Interface mutations in a minibinder against RimM

The binder covers a surface of the actinomycete ribosome maturation factor RimM formed mainly of strands and loops, where exposed hydrophobic side chains lie among many acidic ones. The starting design has 65 residues, arranged as an arginine-rich N-terminal loop followed by two helices. All structures and outcomes here are computed, with binding inferred from models of the complex and never measured.

Target sequence: MQVQVARIGKPHGIRGEVTVELFTDAPEERFVRGVIFNTQEHGELTVNQARWNKDTLLLGFAEVPDRNRAEELRGTKLFIETADVEDETEEGWYEHELVGLEVRLAGRKIGVVSALRVMPVQDLLVVTTDDGEEVLVPFVDEIVPEVDPEQGFVLVTPPDGLFELNRESQDGAAD

Starting binder sequence: RRRYRSRARYEYMREDEEESMRRQKRRAERMLRRGPSGELREYLEYLIWIFEEWEEMMRRRRRRR

Structure prediction before any mutation:
Amino acid sequence: MQVQVARIGKPHGIRGEVTVELFTDAPEERFVRGVIFNTQEHGELTVNQARWNKDTLLLGFAEVPDRNRAEELRGTKLFIETADVEDETEEGWYEHELVGLEVRLAGRKIGVVSALRVMPVQDLLVVTTDDGEEVLVPFVDEIVPEVDPEQGFVLVTPPDGLFELNRESQDGAAD
Amino acid sequence: RRRYRSRARYEYMREDEEESMRRQKRRAERMLRRGPSGELREYLEYLIWIFEEWEEMMRRRRRRR
């Protein structure tokens, strides 16, 4: 059974993002990267970006690369299959719950979570270090033993040397 | 080992995000060639496997277009 969860509003920016009018009381469960929506006139739309700009949800789709295509989709209704949704009430995290959390290694802050990269076999936590480098960390409890959004942090226990990628590049260039 | 999961079902990336993933894979491969310790070696091999599975999925999606 197809259920309408949103309607596409106006374009935002030049990269094909759109605002949406919500028809669900659980938008964080519906509008996540990788979800495929059906439309009546424009085929399937696959979310490749979902982010909040204050009170406005912005969606980017793989099929909508620029503002011109986004304008064509204004008013398009987004539908989902209800049976697929009811089987996914398991424990998990939305990206917006994790972005901004302090990343701690051995008792010290090394950076912040900047994204959650959803992957086919293993999701990756994107850590932006305090010196500006991005490090990808598999999102498993063996490497991320604690996730605490209420206290504002995650703990990581990677093997020694992982967070020296930036230093290794600098050393390699000097040597 | 217990895996945390995103509540998202599938990963789709913007072009700049794909390029970042390929850069990170190349960095992991370079580190692996330096002969790292067993723990770091296993970690890097795991990362590369994750990237390879993602690359395979992206090739399949391009073919369906």
């Amino acid at each position: 059974m197809q259920v309408q969860v949103a309607r596409i509003g106006k374009p935002h920016g030049i990269r094909g993002e759109v605002t949406v009018e919500l028809f669900t009381d659980a938008p964080e469960e519906r509008f996540v990267r990788g979800v495929i929506f059906n439309t009546q006139e424009h085929g399937e739309l696959t979310v490749n970006q979902a982010r909040w700009n204050k009170d406005t949800l912005l969606l980017g789709f793989a099929e909508v690369p620029d503002r011109n295509r986004a304008e064509e989709l204004r008013g398009t209704k987004l539908f989902i299959e209800t049976a697929d949704v009811e089987d996914e009430t398991e424990e998990g995290w939305y990206e917006h719950e994790l972005v901004g959390l302090e990343v701690r290694l051995a008792g010290r802050k090394i950076g912040v979570v900047s994204a959650l990269r959803v992957m086919p076999v293993q999701d990756l936590l994107v850590v932006t270090t305090d010196d500006g480098e991005e490090v990808l960390v598999p999102f498993v409890d063996e490497i991320v033993p604690e996730v605490d959004p209420e206290q504002g942090f995650v703990l990581v226990t990677p093997p020694d040397g992982l967070f020296e990628l930036n230093r290794e590049s600098q050393d390699g260039a000097a040597d | 080992r217990r895996r945390y999961r995103s509540r998202a079902r599938y990963e789709y990336m913007r072009e700049d995000e794909e390029e970042s993933m390929r850069r990170q894979k190349r960095r992991a491969e370079r580190m692996l060639r330096r002969g790292p310790s067993g723990e770091l070696r296993e970690y890097l091999e795991y990362l590369i496997w994750i990237f390879e599975e993602w690359e395979e999925m992206m090739r399949r999606r391009r073919r369906r277009r």

Each step mutates the parent, meaning the best design up to that point. Mutations always refer to the binder.

Step 1. Benchmarked against the parent, the E39D variant ranks about equally for predicted binding. Either acid at this helix 2 position only grazes target P159, which probably explains why shortening it matters little. The binder moves, bringing its Y10 against target P120 and its E17 into a salt bridge with target R117, without net benefit. The parent is retained.

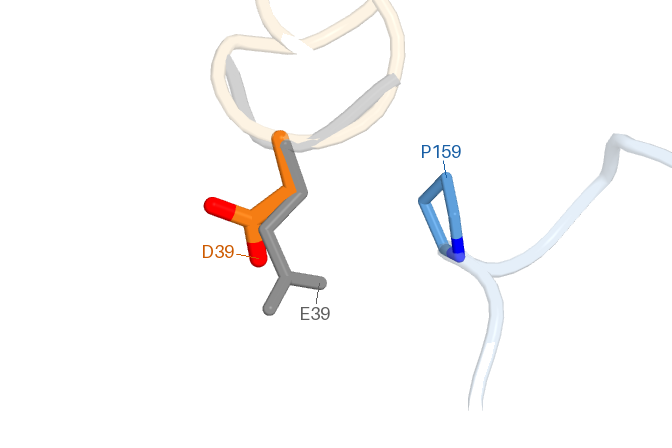
E39D near target P159, with the old binder overlaid on the new pose; in close-ups the old side chain is gray, the new one orange and target residues blue. Throughout, dashed lines are the polar contacts of just the one model drawn; a bond that most other predictions lack is treated as absent in the text.

Step 2. Judged against the parent, the combination R2D, Y4F, L40T and R65Q confers diminished predicted binding. Binder Y4 lies against target F139, V140, D141, V144 and V147, whereas F4 only brushes target Y94 in a shifted pose. Position 2 trades hydrogen bonds with target D141 for an unfavorable approach to target E91, and T40 gives up most of leucine's contact with target P159 and L162. Position 65 has no stable contact either way. The set is discarded, with no single cause isolated.

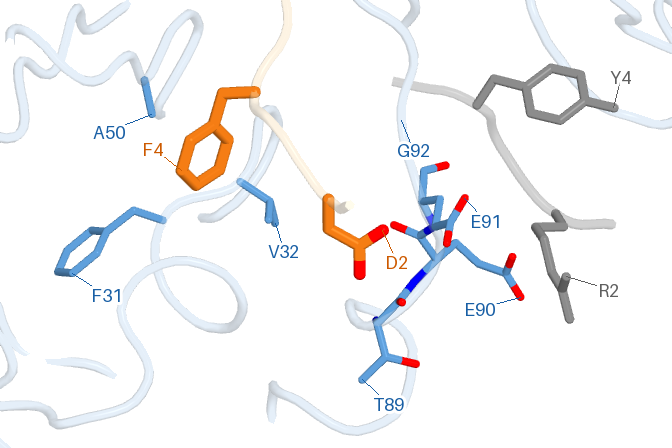
Y4F and R2D, with the old binder overlaid on the new pose, near target F31, V32 and T89 to G92.

Step 3. The binder carrying S6A is predicted to outperform the parent. This loop residue keeps its backbone hydrogen bond to target D123, and the new methyl group rests on target L116. Nearby, binder R9 gains a salt bridge with target D123 and a hydrogen bond to the target M119 backbone, while binder Y10 meets target V118. A small nonpolar side chain appears to help seat the loop. This variant becomes the parent.

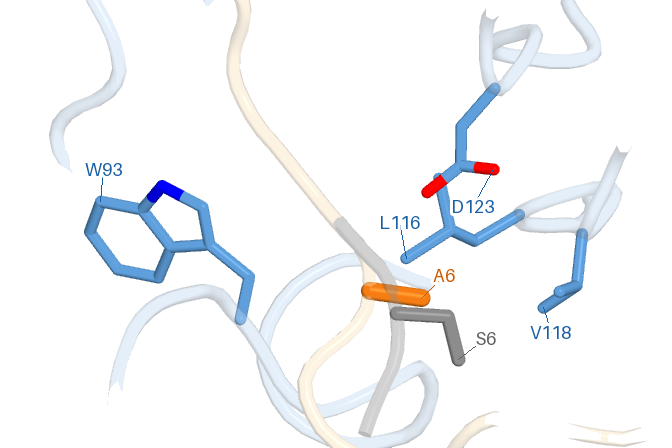
S6A among target W93, L116, V118 and D123.

Step 4. If R5V is tested, it should come out behind the parent. The backbone hydrogen bond between this loop position and target W93 disappears as the binder shifts, leaving valine only a glancing contact with target M1. Binder R1 and R2 also release target E142 and D141. The lost bond is a main-chain one, so the contacts do not show why arginine is preferred. The parent stands.

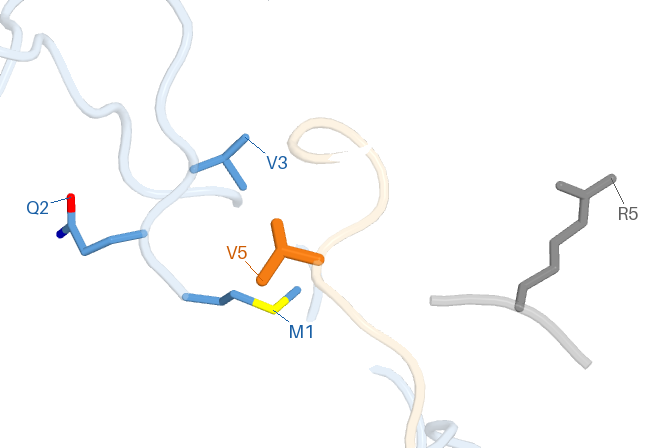
R5V beside target M1, Q2 and V3, with the old binder overlaid on the new pose.

Step 5. Benchmarked against the parent, the Y4H, R14N, Q24E and I50M variant ranks lower for predicted binding. H4 stays in the tyrosine's site and hydrogen-bonds to target D141, but loses target V147 and the backbone bond with target F139. In helix 1, E24 lacks glutamine's hydrogen bond to the target E134 backbone. In helix 2, M50 keeps target Q122 and L124 but loses M119, V121 and P138. These losses may outweigh removing binder R14 from beside the like-charged target R33. Nothing is carried forward.

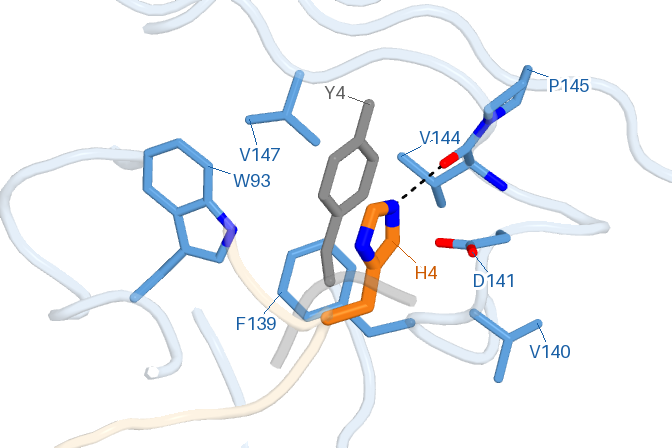
Y4H with target W93, F139 to D141, V144, P145 and V147.

Step 6. Judged against the parent, Y12G confers weaker predicted binding. The loop tyrosine touches target G34, while glycine makes no lasting contact, and binder R9 loses its bonds to target M119 and D123. Glycine's flexibility may loosen the neighboring stretch of loop. The parent is kept.

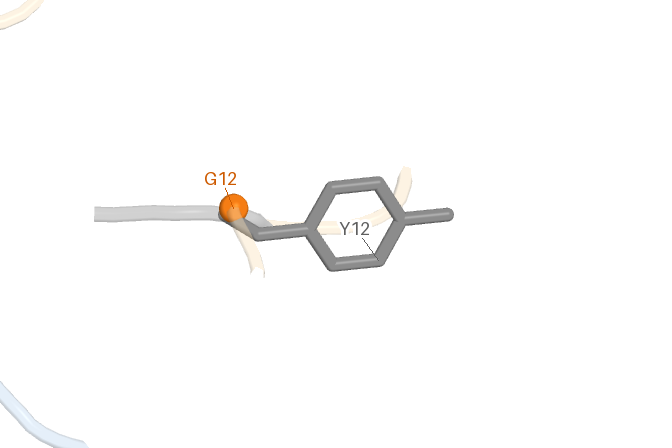
Y12G, with the old binder overlaid on the new pose and no target residue near enough to draw.

Step 7. The binder carrying Y46A is predicted to underperform the parent by a wide margin. In helix 2, the tyrosine hydrogen-bonds to target Q122 and lies against both that residue and target P138. Alanine reaches neither, and binder I50 also loses target P138. A large side chain seems necessary to fill this part of the interface. The mutation is dropped.

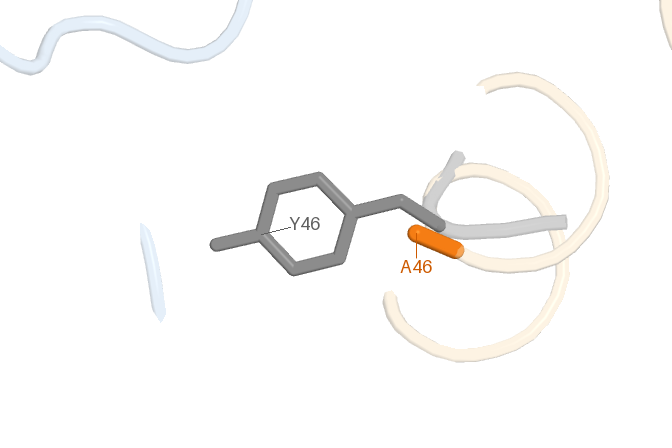
Y46A, with the old binder overlaid on the new pose and no target residue within drawing range.

Step 8. If R34I, Y43W, W49F and E53L are tested together, they should come out far behind the parent. Binder Y43 hydrogen-bonds to the target L136 backbone and nestles among target P138, I143, P159 and L162. Tryptophan, bulkier and lacking the hydroxyl, keeps only I143 and P159. As the pose changes, F49 leaves target V121 for target F31 and A50, L53 adds target W52, and position 34 loses a marginal contact. Position 43 is a plausible but unproven cause, and the set is rejected.

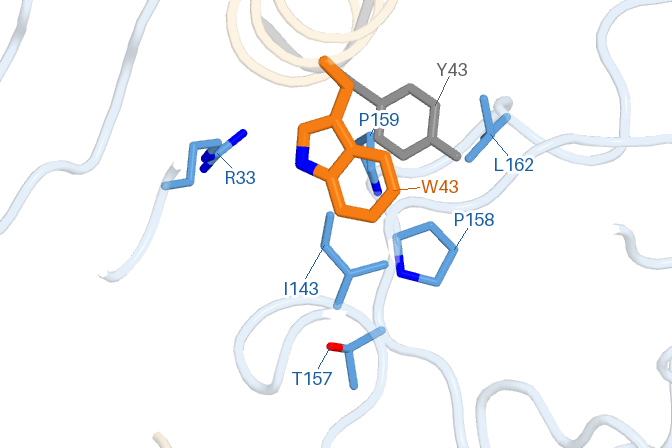
Y43W near target I143, P159 and L162, with the old binder overlaid on the new pose.

Step 9. Benchmarked against the parent, the Y4E, Y12W, S20N and I50Q variant ranks far lower for predicted binding. The model cannot place it reliably, so its contacts are unknown. Chemically, E4 would put an acid beside target D141, and Q50 a polar amide into the largely hydrophobic patch around target M119, V121 and L124. The parent's contacts from Y12 to target G34 and from S20 to target E134 are also at stake. The parent is unchanged.

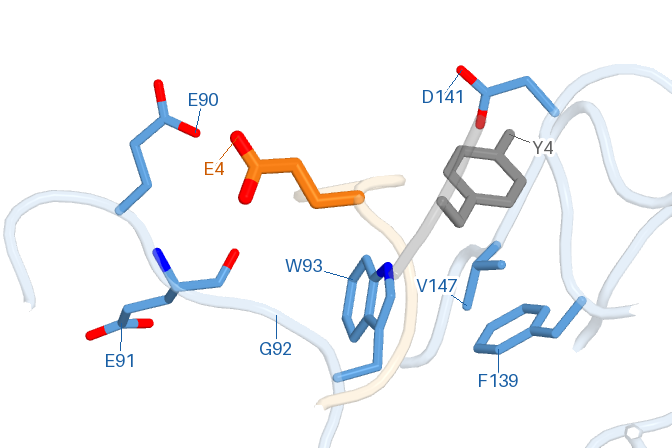
Y4E with target E90 to W93, F139, D141 and V147.

Step 10. Judged against the parent, A6R confers greatly diminished predicted binding. Arginine forms a salt bridge with target D123, but alanine's backbone bond to that residue and its contact with target L116 are lost. The binder shifts, and its R1 and R2 detach from target E142 and D141. The site probably has too little room for a long side chain, even one of complementary charge. Alanine stays.

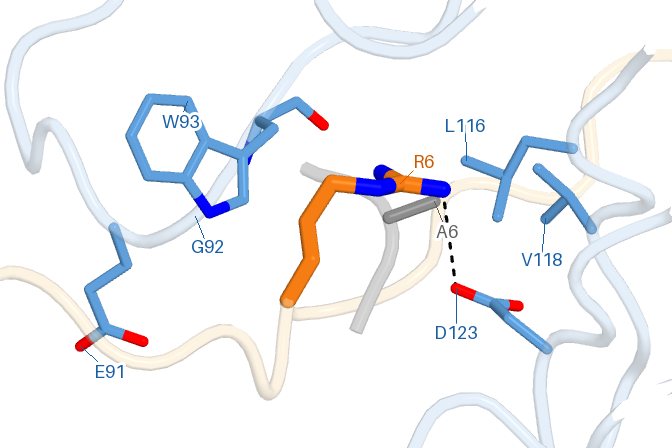
A6R near target W93, L116, V118 and D123, with the old binder overlaid on the new pose.

Step 11. The binder carrying R2M, Y4M, A6N and Y12T is predicted to fall well short of the parent. All four lie in the loop. M2 no longer hydrogen-bonds to target D141, M4 exchanges the site around target F139 for target W93, and neither N6 nor T12 holds a contact. Binder R7 also loses its backbone bond with target W93. The loop appears to lose its grip broadly, and the set is discarded.

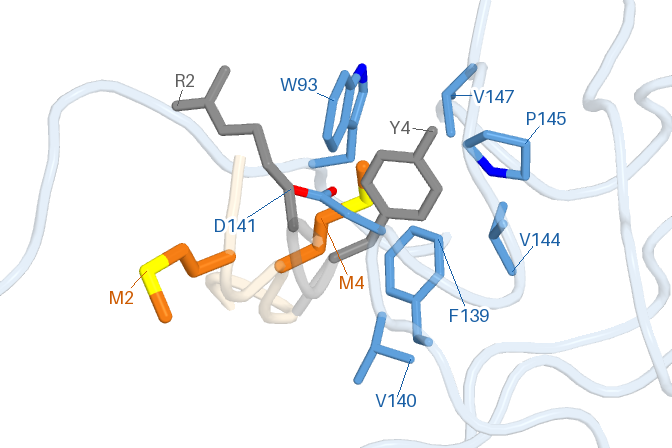
Y4M and R2M with target W93, F139 to D141, V144 and V147.

Step 12. If R1Y, R3E, A6L and M57Y are tested together, they should trail the parent by a long way. Y1 forfeits the salt bridge with target E142, and E3 leaves target V121, Q122 and V140 to pair with target R30 in an altered pose. L6 only skims target V118, consistent with limited room at position 6. Y57 meets target P120 as methionine does. Reduced positive charge may also contribute against this acidic surface. None of the mutations is kept.

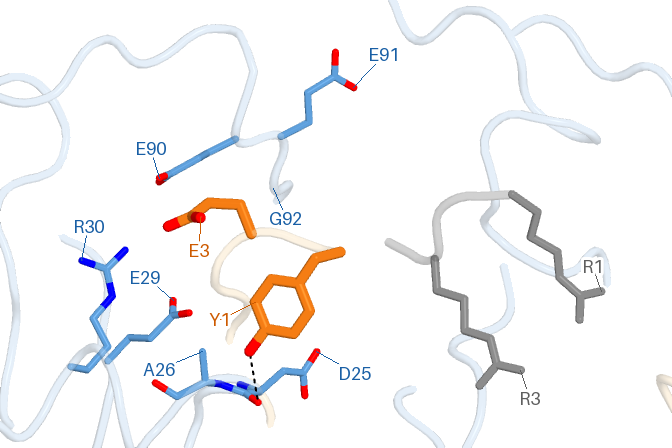
R3E and R1Y near target E29, R30 and E90 to G92, with the old binder overlaid on the new pose.

Step 13. Benchmarked against the parent, the R7E variant ranks much lower for predicted binding. The loop arginine lies along target E90, G92, W93 and Y94 and makes a backbone hydrogen bond with W93. Glutamate retains none of this, and the binder shifts. Repulsion from this glutamate-rich target loop is the likely reason. The parent is retained.

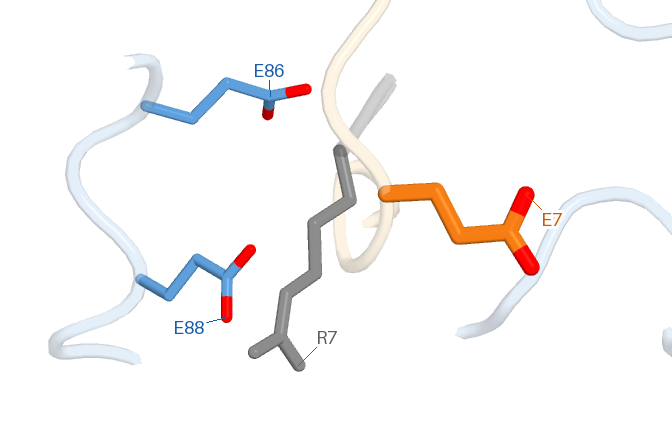
R7E near target E86 and E88, with the old binder overlaid on the new pose.

Step 14. Judged against the parent, R27Y confers essentially no change in predicted binding. Both side chains hydrogen-bond to target N166 from helix 1, suggesting that positive charge is dispensable here. The parent stands.

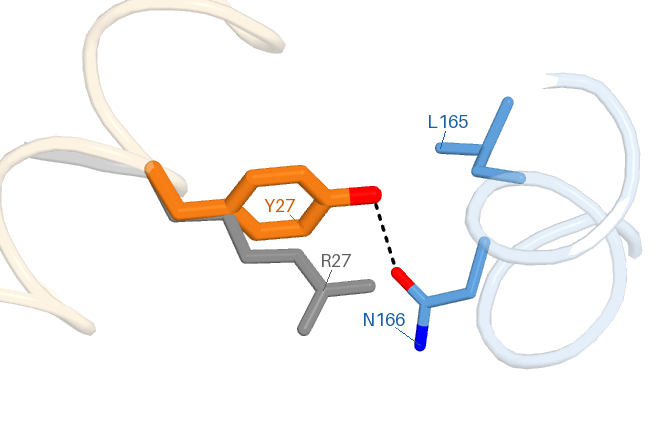
R27Y beside target L165 and N166, with the old binder overlaid on the new pose.

Step 15. The binder carrying Y4R, R7K, Y46W and F51L is predicted to outperform the parent. R4 still lies against target F139, V140 and V147, and adds a salt bridge with target D141 and a hydrogen bond to the target P145 backbone. Its aliphatic stem and charged tip seem suited to this mixed site. K7 preserves the positive charge and the backbone bond with target W93. W46 gives up target Q122 but extends from target P138 to V140 and I143, while L51 keeps target L136. The credit cannot be divided, and all four mutations enter the new parent.

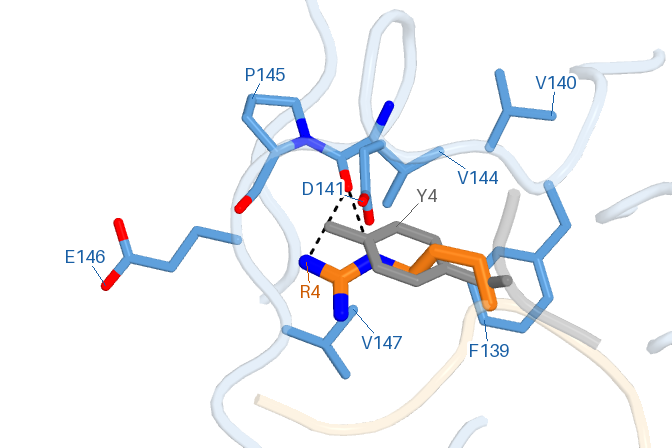
Y4R with target F139 to D141 and V144 to V147.

Step 16. If R2Y, R4Y, R5V and K7R are tested together, they should come out behind the parent. Binder R2, which by now touches target G92 and W93 and forms a salt bridge with target E97, gives way to a tyrosine held by a backbone bond to target D141. Y4 refills its former site without the salt bridge to D141. V5 and R7 both keep backbone bonds with target W93, despite a shift in pose. Weaker charge pairing may explain the result, and the set is dropped.

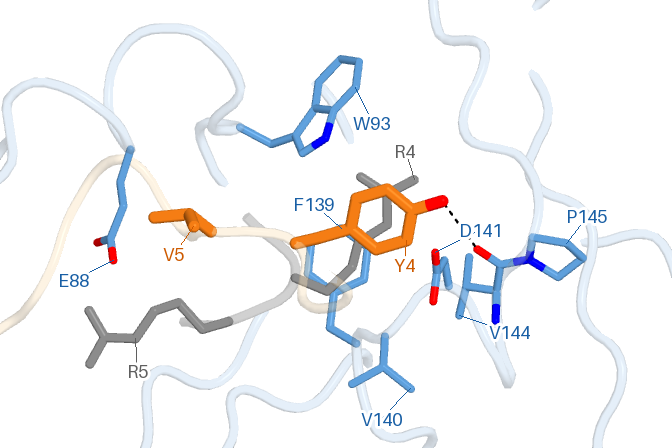
R4Y and R5V with target E88, W93, F139 to D141 and V144.

Step 17. Benchmarked against the parent, the R2W variant ranks lower for predicted binding. Tryptophan replaces none of arginine's contacts with target G92, W93 and E97. The binder repositions, and its R4 leaves target F139 and V140 for target M119 and D123. Arginine at position 2 thus appears to help hold the loop in place, and it is kept.

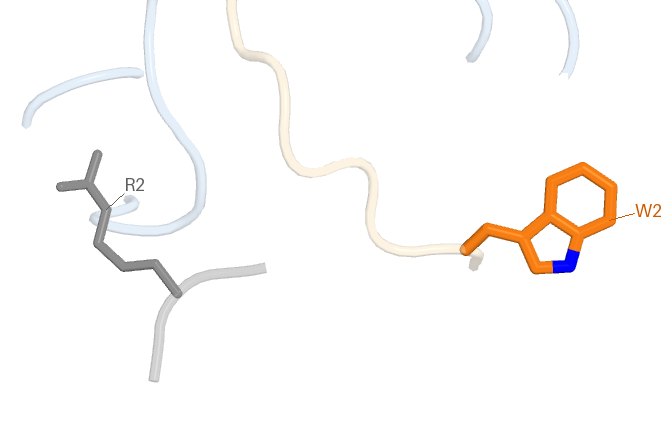
R2W, with the old binder overlaid on the new pose and no target residue close enough to show.

Step 18. Judged against the parent, the combination E17L, L40K, L47M and I50K confers sharply diminished predicted binding. No dependable pose emerges, so only the parent's contacts can guide interpretation. L17 cannot form glutamate's salt bridge with target R117. The lysines would bring charge into hydrophobic sites, around target P159 and L162 for position 40 and target M119, V121 and L124 for position 50. M47 is a milder change against target L124 and L136. The set is rejected.

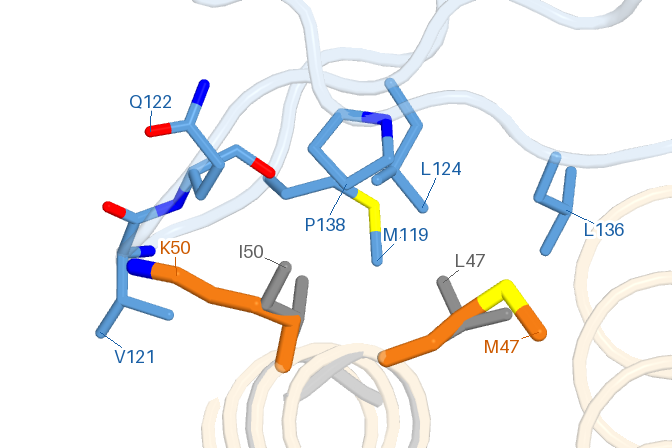
I50K and L47M, with the variant overlaid on the parent's pose, near target M119, V121, Q122, L124, L136 and P138.

The best design overall comes from step 15 and carries Y4R, S6A, R7K, Y46W and F51L. Its predicted binding is far better than that of the starting design, and its interface is modelled with confidence.

Final binder sequence: RRRRRAKARYEYMREDEEESMRRQKRRAERMLRRGPSGELREYLEWLIWILEEWEEMMRRRRRRR

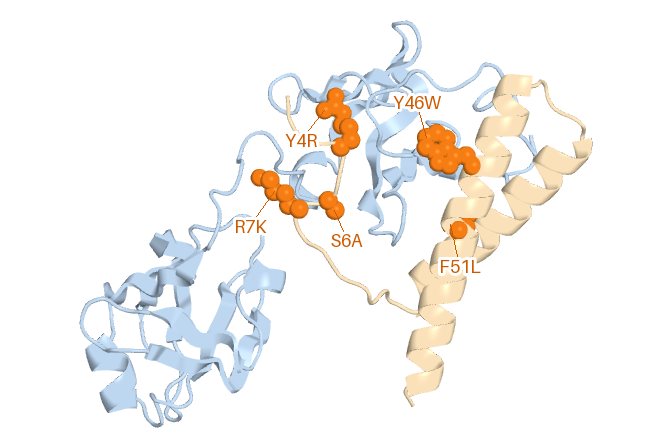
The whole final complex, with the target pale blue, the binder pale orange and side chains that differ from the start as orange spheres.

The predictions favor a basic N-terminal loop against the target's acidic loops. That means arginine at binder position 2 for target E97, arginine at 4 for the site around target F139 and D141, and lysine or arginine at 7 along target E91 to Y94. Position 6 does best with a small alanine against target L116, and arginine at 5 is preferred to valine.

On helix 2, the predictions favor a large aromatic residue at 46 over target P138. Evidence from combined mutations also supports keeping binder Y43, L40 and I50 on the hydrophobic surface running from target M119 and L124 to P159 and L162. Binder positions 27 and 39 tolerate the substitutions tried. The changes to avoid are an acid at 7, bulk at 6, tryptophan at 2, removal of the large side chains at 12 or 46 and, less certainly, polar or charged residues at 40 and 50.